# Interface swaps in a minibinder against a bacterial SAP domain-containing protein

The target is a bacterial SAP domain-containing protein.

Target sequence: MSVNARDLLVLHTNVNRLVGEEIFANKCLANNDVQIMNSIKKLIEAELLTTTNDFEVSIYKKTRPELQSILKSFGIKTTGNKPDLIKRIDDNFHIINNLDLPYVYIPTKKGEEILKKTEYLTSFIYSYKISLERAYYMVENYIDENCDDKVAEIYKFEFQRRYENGEFDFNDLYDFELNALIEHYTKKVKRLW

Starting binder: MREVILDDIRFFERYKNDTLRKVERKYKREGDYEALERAKRETRGAYERIVRRLREVLAELDR

The two are predicted to dock like this:
Amino acid sequence: MSVNARDLLVLHTNVNRLVGEEIFANKCLANNDVQIMNSIKKLIEAELLTTTNDFEVSIYKKTRPELQSILKSFGIKTTGNKPDLIKRIDDNFHIINNLDLPYVYIPTKKGEEILKKTEYLTSFIYSYKISLERAYYMVENYIDENCDDKVAEIYKFEFQRRYENGEFDFNDLYDFELNALIEHYTKKVKRLW
Amino acid sequence: MREVILDDIRFFERYKNDTLRKVERKYKREGDYEALERAKRETRGAYERIVRRLREVLAELDR
């Protein structure tokens, strides 16, 4: 079963999240937990997502109080910040014999590449004029993968499409889509400050 | 990012010119020159509003 835009959004929202705590980014897009888990299954089968309970990943999911509780139960110093506590647990791993290391979703190497290529999808989570599915379709079929800004190209492509198909209403496009393009750039400029 | 915004400006300038040509053809056929000039003014204004906002973002970027 091929991975679709909603599956890819599940990838973006569940990387580095605990197994069992799966979410969908937009409540309006999520129908139920079964659909989220179907997407997770598809992502694992497509080798984009996997799970691990490796110490270096799993231990960071614990809170500072949880880490302190672990150290205290073995008579070990509980002072310091979270990295200090984790290092101390690591240094004493040979005597900490009941450490609960929960499973965490991580991307595969292939999944990391897909995350980079599809980051633009996160800009269309709440967009109602250009759906997540349409944005994905545009990028996969019409937009140059080497372009500098896929979000900007999506908005320009939609303008061009409506113009050429006689579906053009300038005020409608300006009020919803072209304003969003301007806001996109404005946010990027503010992040440089 | 500067080049992306400059490309956008050129994009909307091209569509402005194309829209003006279509407006010209439509209203010349109908012979209503007052409606023609009104439509041209509205078309220029709409596109120039977008371009002005893009240039404002460029000014923020260069600050």

All structures and outcomes described here are computed predictions, and none comes from an experiment.

## Contacts along both binder helices

Round 1 applies T19W/V57L to the starting binder, the initial reference, and predicted binding is much weaker. Originally, T19 on helix 1 hydrogen-bonds to target Y163, and V57 on helix 2 rests against target Y185. The variant cannot be placed reliably on the target, so contacts cannot explain the loss.

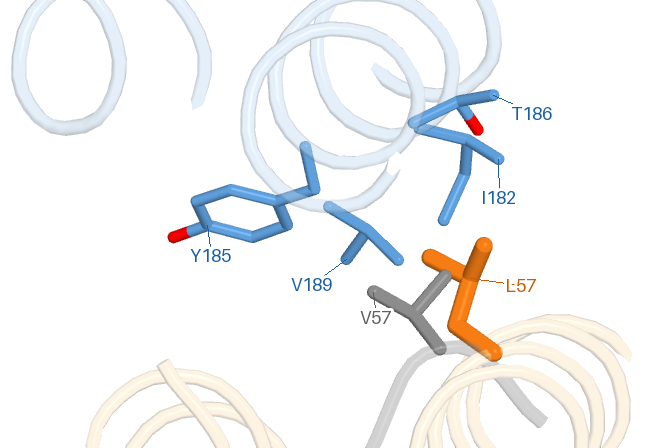
Binder V57L beside target I182, Y185, T186 and V189, with the old side chain gray, the new one orange and target residues blue. Dashes in these pictures mark polar contacts in a single prediction; the text goes by what most predictions agree on, which may be fewer bonds.

Round 2, F11M/E60L, gives stronger predicted binding and becomes the reference. On helix 1, M11 keeps the contact with target K156 but gives up target F159. On helix 2, E60 only grazes target V189 and W193, whereas L60 settles against the tryptophan. A nonpolar side chain plausibly suits that ring better, although either swap could be responsible.

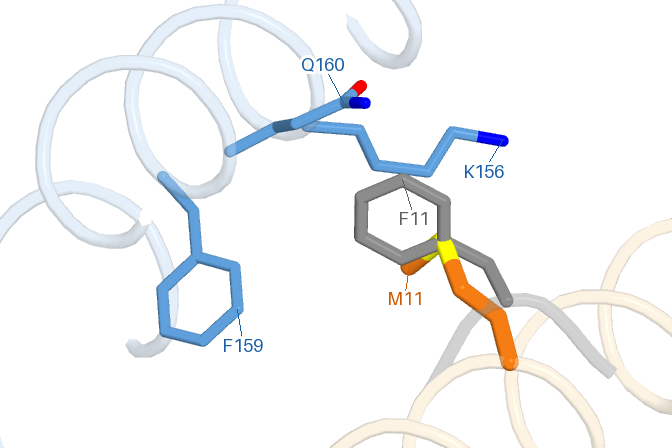
Binder F11M beside target K156, F159 and Q160.

With T19V/Y47V in round 3, predicted binding is much weaker. V19 touches target Y163 but cannot form threonine's side-chain hydrogen bond, and binder D18 also loses its bond to that tyrosine. Position 47, on helix 2, shifts from target L173 to F170. Removing its large ring may leave a gap, though the swaps are not separated.

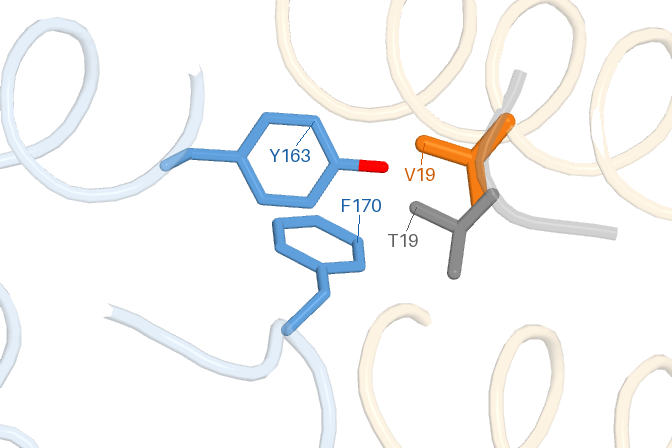
Binder T19V beside target Y163 and F170.

Round 4 tries V23M/L60I, which weakens predicted binding. M23 on helix 1 meets target F170, as valine does. I60 trades leucine's packing against target W193 for contact with target V189 and a backbone hydrogen bond to the tryptophan. Isoleucine's branching may fit less well, or the longer methionine may be at fault.

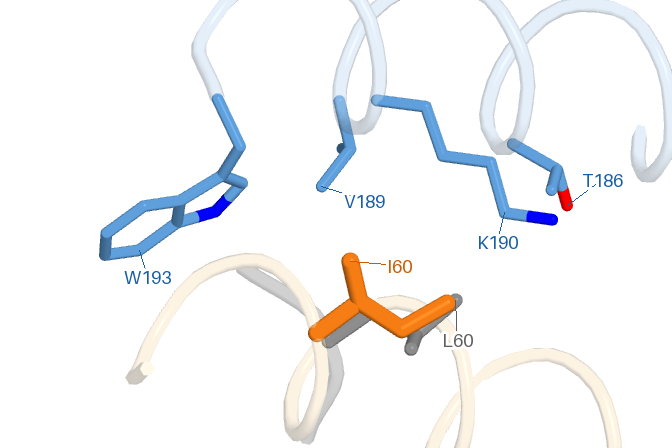
Binder L60I beside target V189, K190 and W193.

## Around target F170 and W193

Y47F/L60E, in round 5, makes predicted binding weaker. Without its hydroxyl, binder residue 47 moves from target L173 to F159 and F170. Target Y163 loses its hydrogen bond with binder D18 and gains a backbone one with binder Y15. The restored E60 hardly reaches target W193, consistent with a preference for an uncharged partner there.

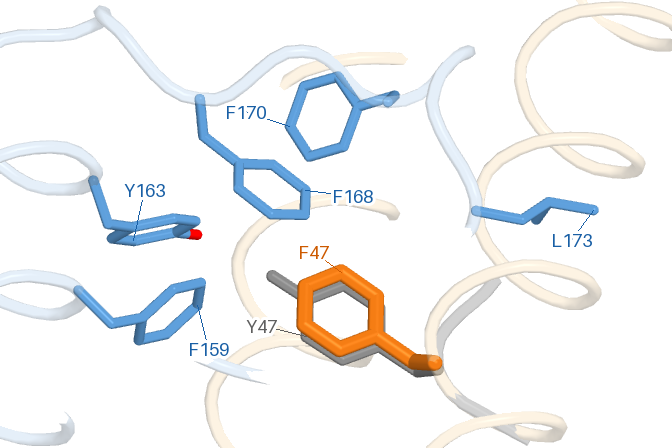
Binder Y47F beside target F159, F170 and L173.

Round 6 introduces T19F/E42S, and predicted binding is about the same, so the reference stays. F19 keeps the contact with target F170 but loses the hydrogen bond to target Y163. On helix 2, S42 bonds to target N171, where glutamate has no lasting partner. Binder Y15 and K16 also gain contacts, so gains and losses may cancel.

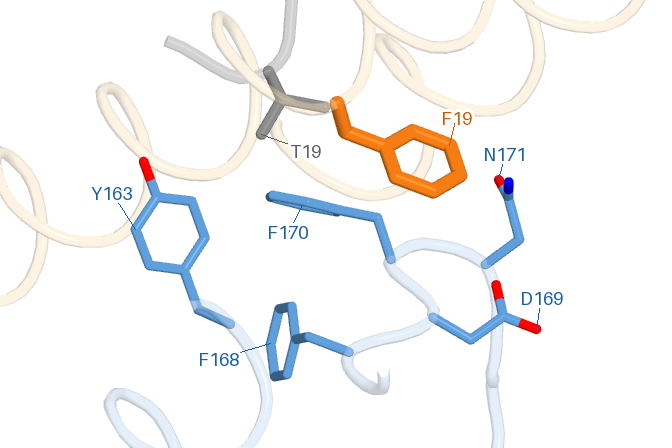
Binder T19F beside target Y163, F170 and N171.

In round 7, E42Y/L60Y leaves predicted binding essentially unchanged and is not kept. Y42 lies against target F170 and N171 and hydrogen-bonds to the target backbone at N171 and L173. Y60 retains target W193 and adds target V189 and K190. The contacts do not explain why this broader interface brings no benefit.

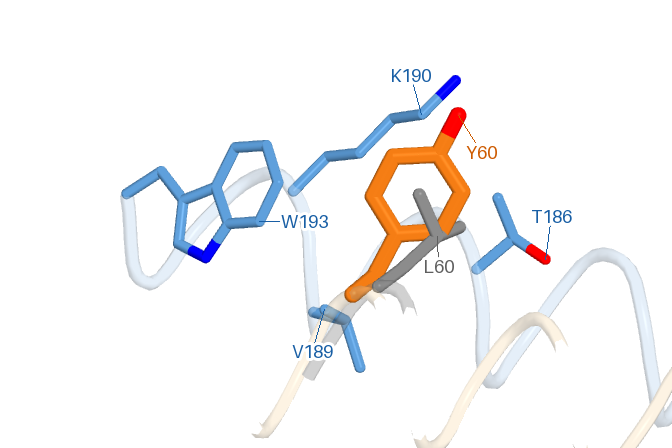
Binder L60Y beside target V189, K190 and W193.

Round 8 tests Y47F/R49L, with weaker predicted binding as the result. On helix 2, R49 hydrogen-bonds to target Y174, whereas L49 finds no stable partner. F47 repeats the shift seen in round 5, and binder D18 again loses its bond to target Y163. The recurrence suggests that the hydroxyl at 47 helps organize this region.

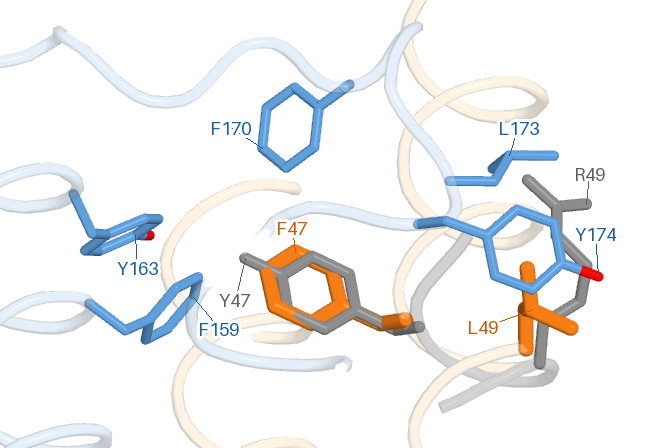
Binder Y47F/R49L beside target F159, F170, L173 and Y174.

## Facing the target helices

Round 9 brings D8T/T19Q; predicted binding is stronger, and this design becomes the reference. On helix 1, T8 gives up aspartate's salt bridge to target K156 but still touches that lysine and hydrogen-bonds to target Y185. Q19 only skims target Y163. Meanwhile, binder M11 reaches target F159 and binder Y15 bonds to target Q160, so better seating of the helix may outweigh the lost polar contacts.

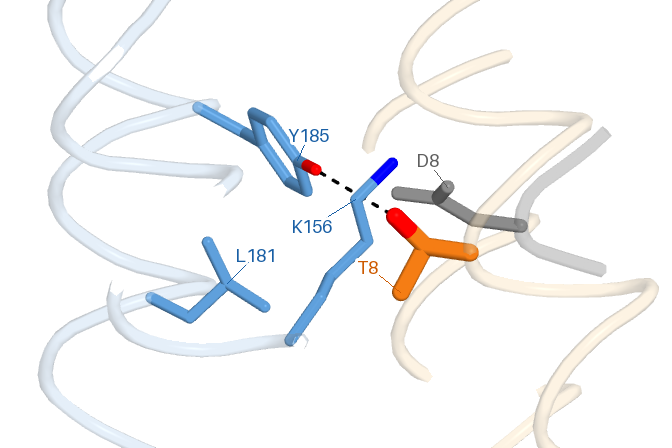
Binder D8T beside target K156, L181 and Y185.

After R49H/R53E in round 10, predicted binding is far weaker. H49 touches target L173, as arginine does in this reference. E53 on helix 2 stays against target I182 but loses the hydrogen bond to target N179. That loss, or the removal of positive charge from this face, is a plausible cause.

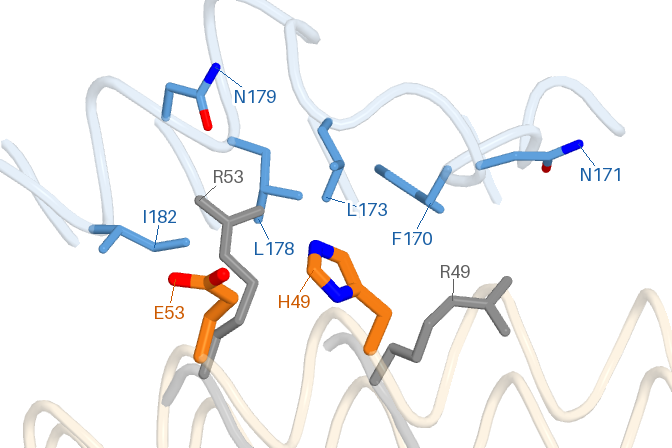
Binder R49H/R53E beside target L173, N179 and I182.

Round 11, R53H/V57W, also yields much weaker predicted binding. In the reference, R53 engages target N179 and I182, and V57 meets target Y185. No dependable bound arrangement emerges for the variant, so crowding by tryptophan and the shorter reach of histidine remain conjectures.

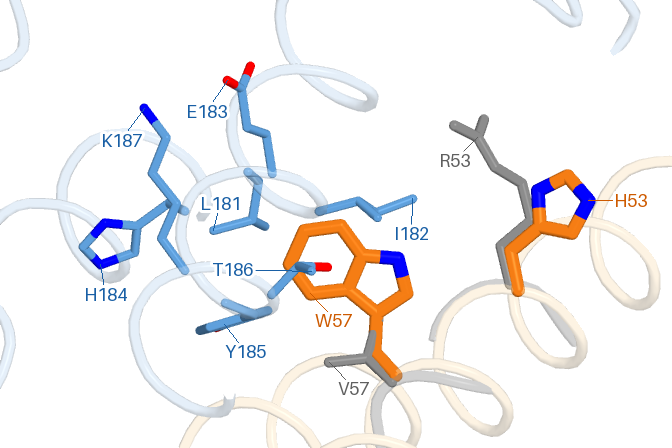
Binder R53H/V57W laid onto the reference pose, beside target I182, Y185 and T186.

With Y15F/R49L in round 12, predicted binding holds roughly level, and the reference stands. On helix 1, F15 loses tyrosine's hydrogen bonds to target Q160, but its ring stays against target Q160 and Y163 and adds target F159. L49 lets go of target L173. Tolerance of R49L here points toward Y47F as the liability in round 8, although the references differ.

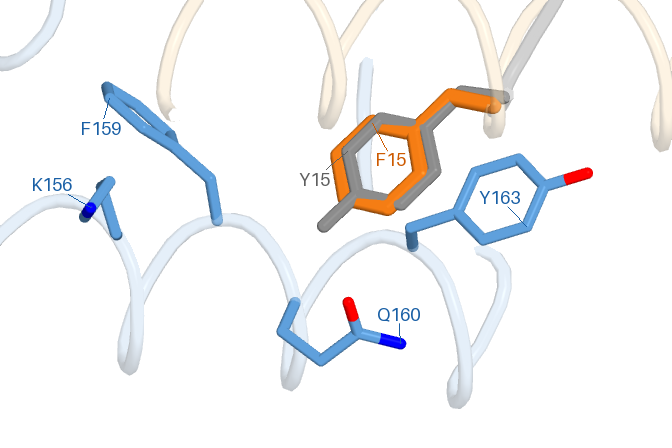
Binder Y15F beside target F159, Q160 and Y163.

Round 13 applies M1E/Y15I, and predicted binding becomes much weaker. At the binder's N-terminus, E1 forms a salt bridge with target K188 and touches target L192, but abandons methionine's contacts with target Y185 and V189. I15 still meets target Q160 and Y163, without tyrosine's hydrogen bonds. Since phenylalanine is tolerated at 15, losing the ring or the methionine probably matters more than losing the hydroxyl.

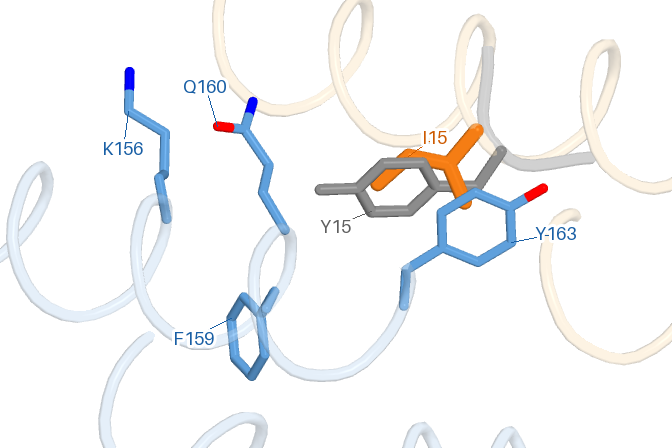
Binder Y15I beside target F159, Q160 and Y163.

## Around target F168 and Y185

V4N/A46F, in round 14, strengthens predicted binding and is carried forward as the reference. Early in helix 1, V4 simply leans on target Y185, whereas the N4 amide hydrogen-bonds to target E153, K156 and Y185. On helix 2, F46 extends alanine's contact with target F170 to target F168 and D172. Each swap appears to match its surroundings, one polar and one largely aromatic, and neither can be credited alone.

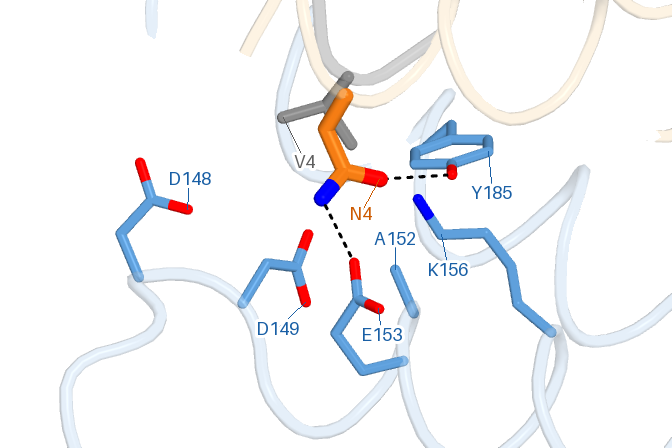
Binder V4N beside target E153, K156 and Y185.

Round 15 tests F12L/V57A, for which predicted binding is far weaker. F12 on helix 1 sits against target F159 and F168, while L12 merely brushes target L178. A57 loses valine's contact with target Y185, and binder N4 loses its side-chain bonds to target E153 and Y185. The smaller residues probably leave the nonpolar interface underfilled.

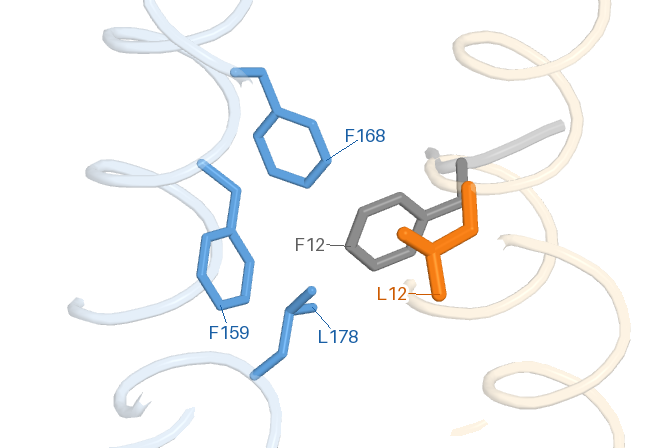
Binder F12L beside target F159, F168 and L178.

In round 16, R53I/V57L makes predicted binding much weaker. I53 keeps target I182 but cannot reproduce arginine's hydrogen bonds to target N179 and the backbone of target D172. Residue 57 moves from target Y185 to T186, and binder N4 loses its side-chain hydrogen bonds, suggesting a disturbance that spreads to the other helix.

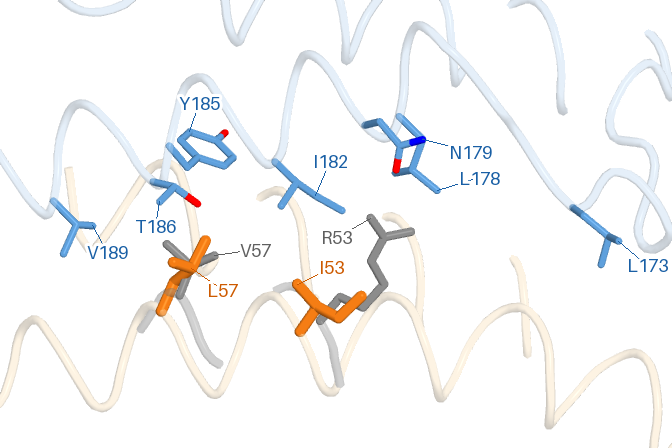
Binder R53I/V57L beside target N179, I182, Y185 and T186.

Round 17 introduces N4Y/D18Y, and much weaker predicted binding follows. Y4 spreads over target D149, A152, E153 and Y185, keeping a hydrogen bond to the glutamate but none to target K156. On the same helix, Y18 touches target Y163 without aspartate's hydrogen bond. Bulky rings seem poor substitutes for compact polar groups at one or both sites.

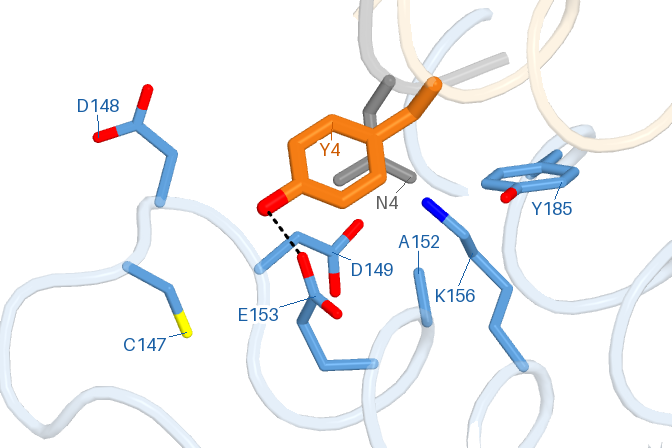
Binder N4Y beside target D149, A152, E153, K156 and Y185.

With F46L/V57L in round 18, predicted binding is weaker. L46 retains target F170 but no longer reaches target F168 or D172. L57 touches target T186 as well as Y185, while binder N4 exchanges its side-chain bonds for one to target D148. A similar disruption in round 16 suggests that leucine at 57 unsettles the region around target Y185.

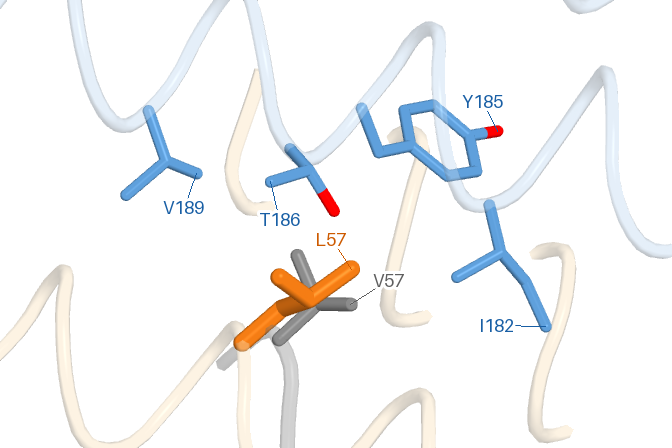
Binder V57L beside target I182, Y185, T186 and V189.

## The whole interface

The best design is that of round 14, which carries V4N/D8T/F11M/T19Q/A46F/E60L. Its predicted binding is much stronger than the starting binder's, and its interface is modelled with confidence.

Final binder: MRENILDTIRMFERYKNDQLRKVERKYKREGDYEALERAKRETRGFYERIVRRLREVLALLDR

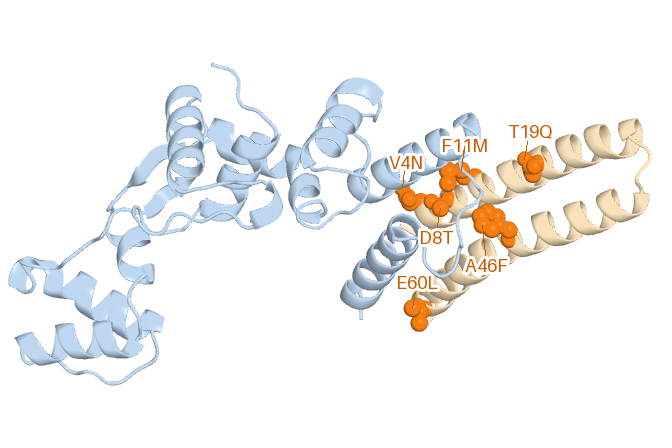
The final complex, with the target pale blue, the binder pale orange and side chains that differ from the start as orange spheres.

Because swaps come in pairs, preferences at single positions are inferred. The predictions favor aromatic binder residues at 12, 15, 46 and 47, facing target F159, Y163, F168 and F170. Tyrosine is preferred at 47, while either tyrosine or phenylalanine serves at 15, with methionine nearby at 11. Along target Y185, V189 and W193, they favor nonpolar binder residues: M1, V57 and leucine or tyrosine at 60, alongside the untested I5, L54 and L61.

The favored polar contacts come from a compact amide at binder position 4 for target E153, K156 and Y185, threonine at 8 for target Y185, and arginine at 53 for target N179 and D172. The predictions argue against replacing binder R53, resizing V57, exchanging the interface rings for aliphatic side chains, placing glutamate at 1 or 60, or putting tyrosines at both 4 and 18. Added contacts from binder position 42 bring no evident gain in predicted binding.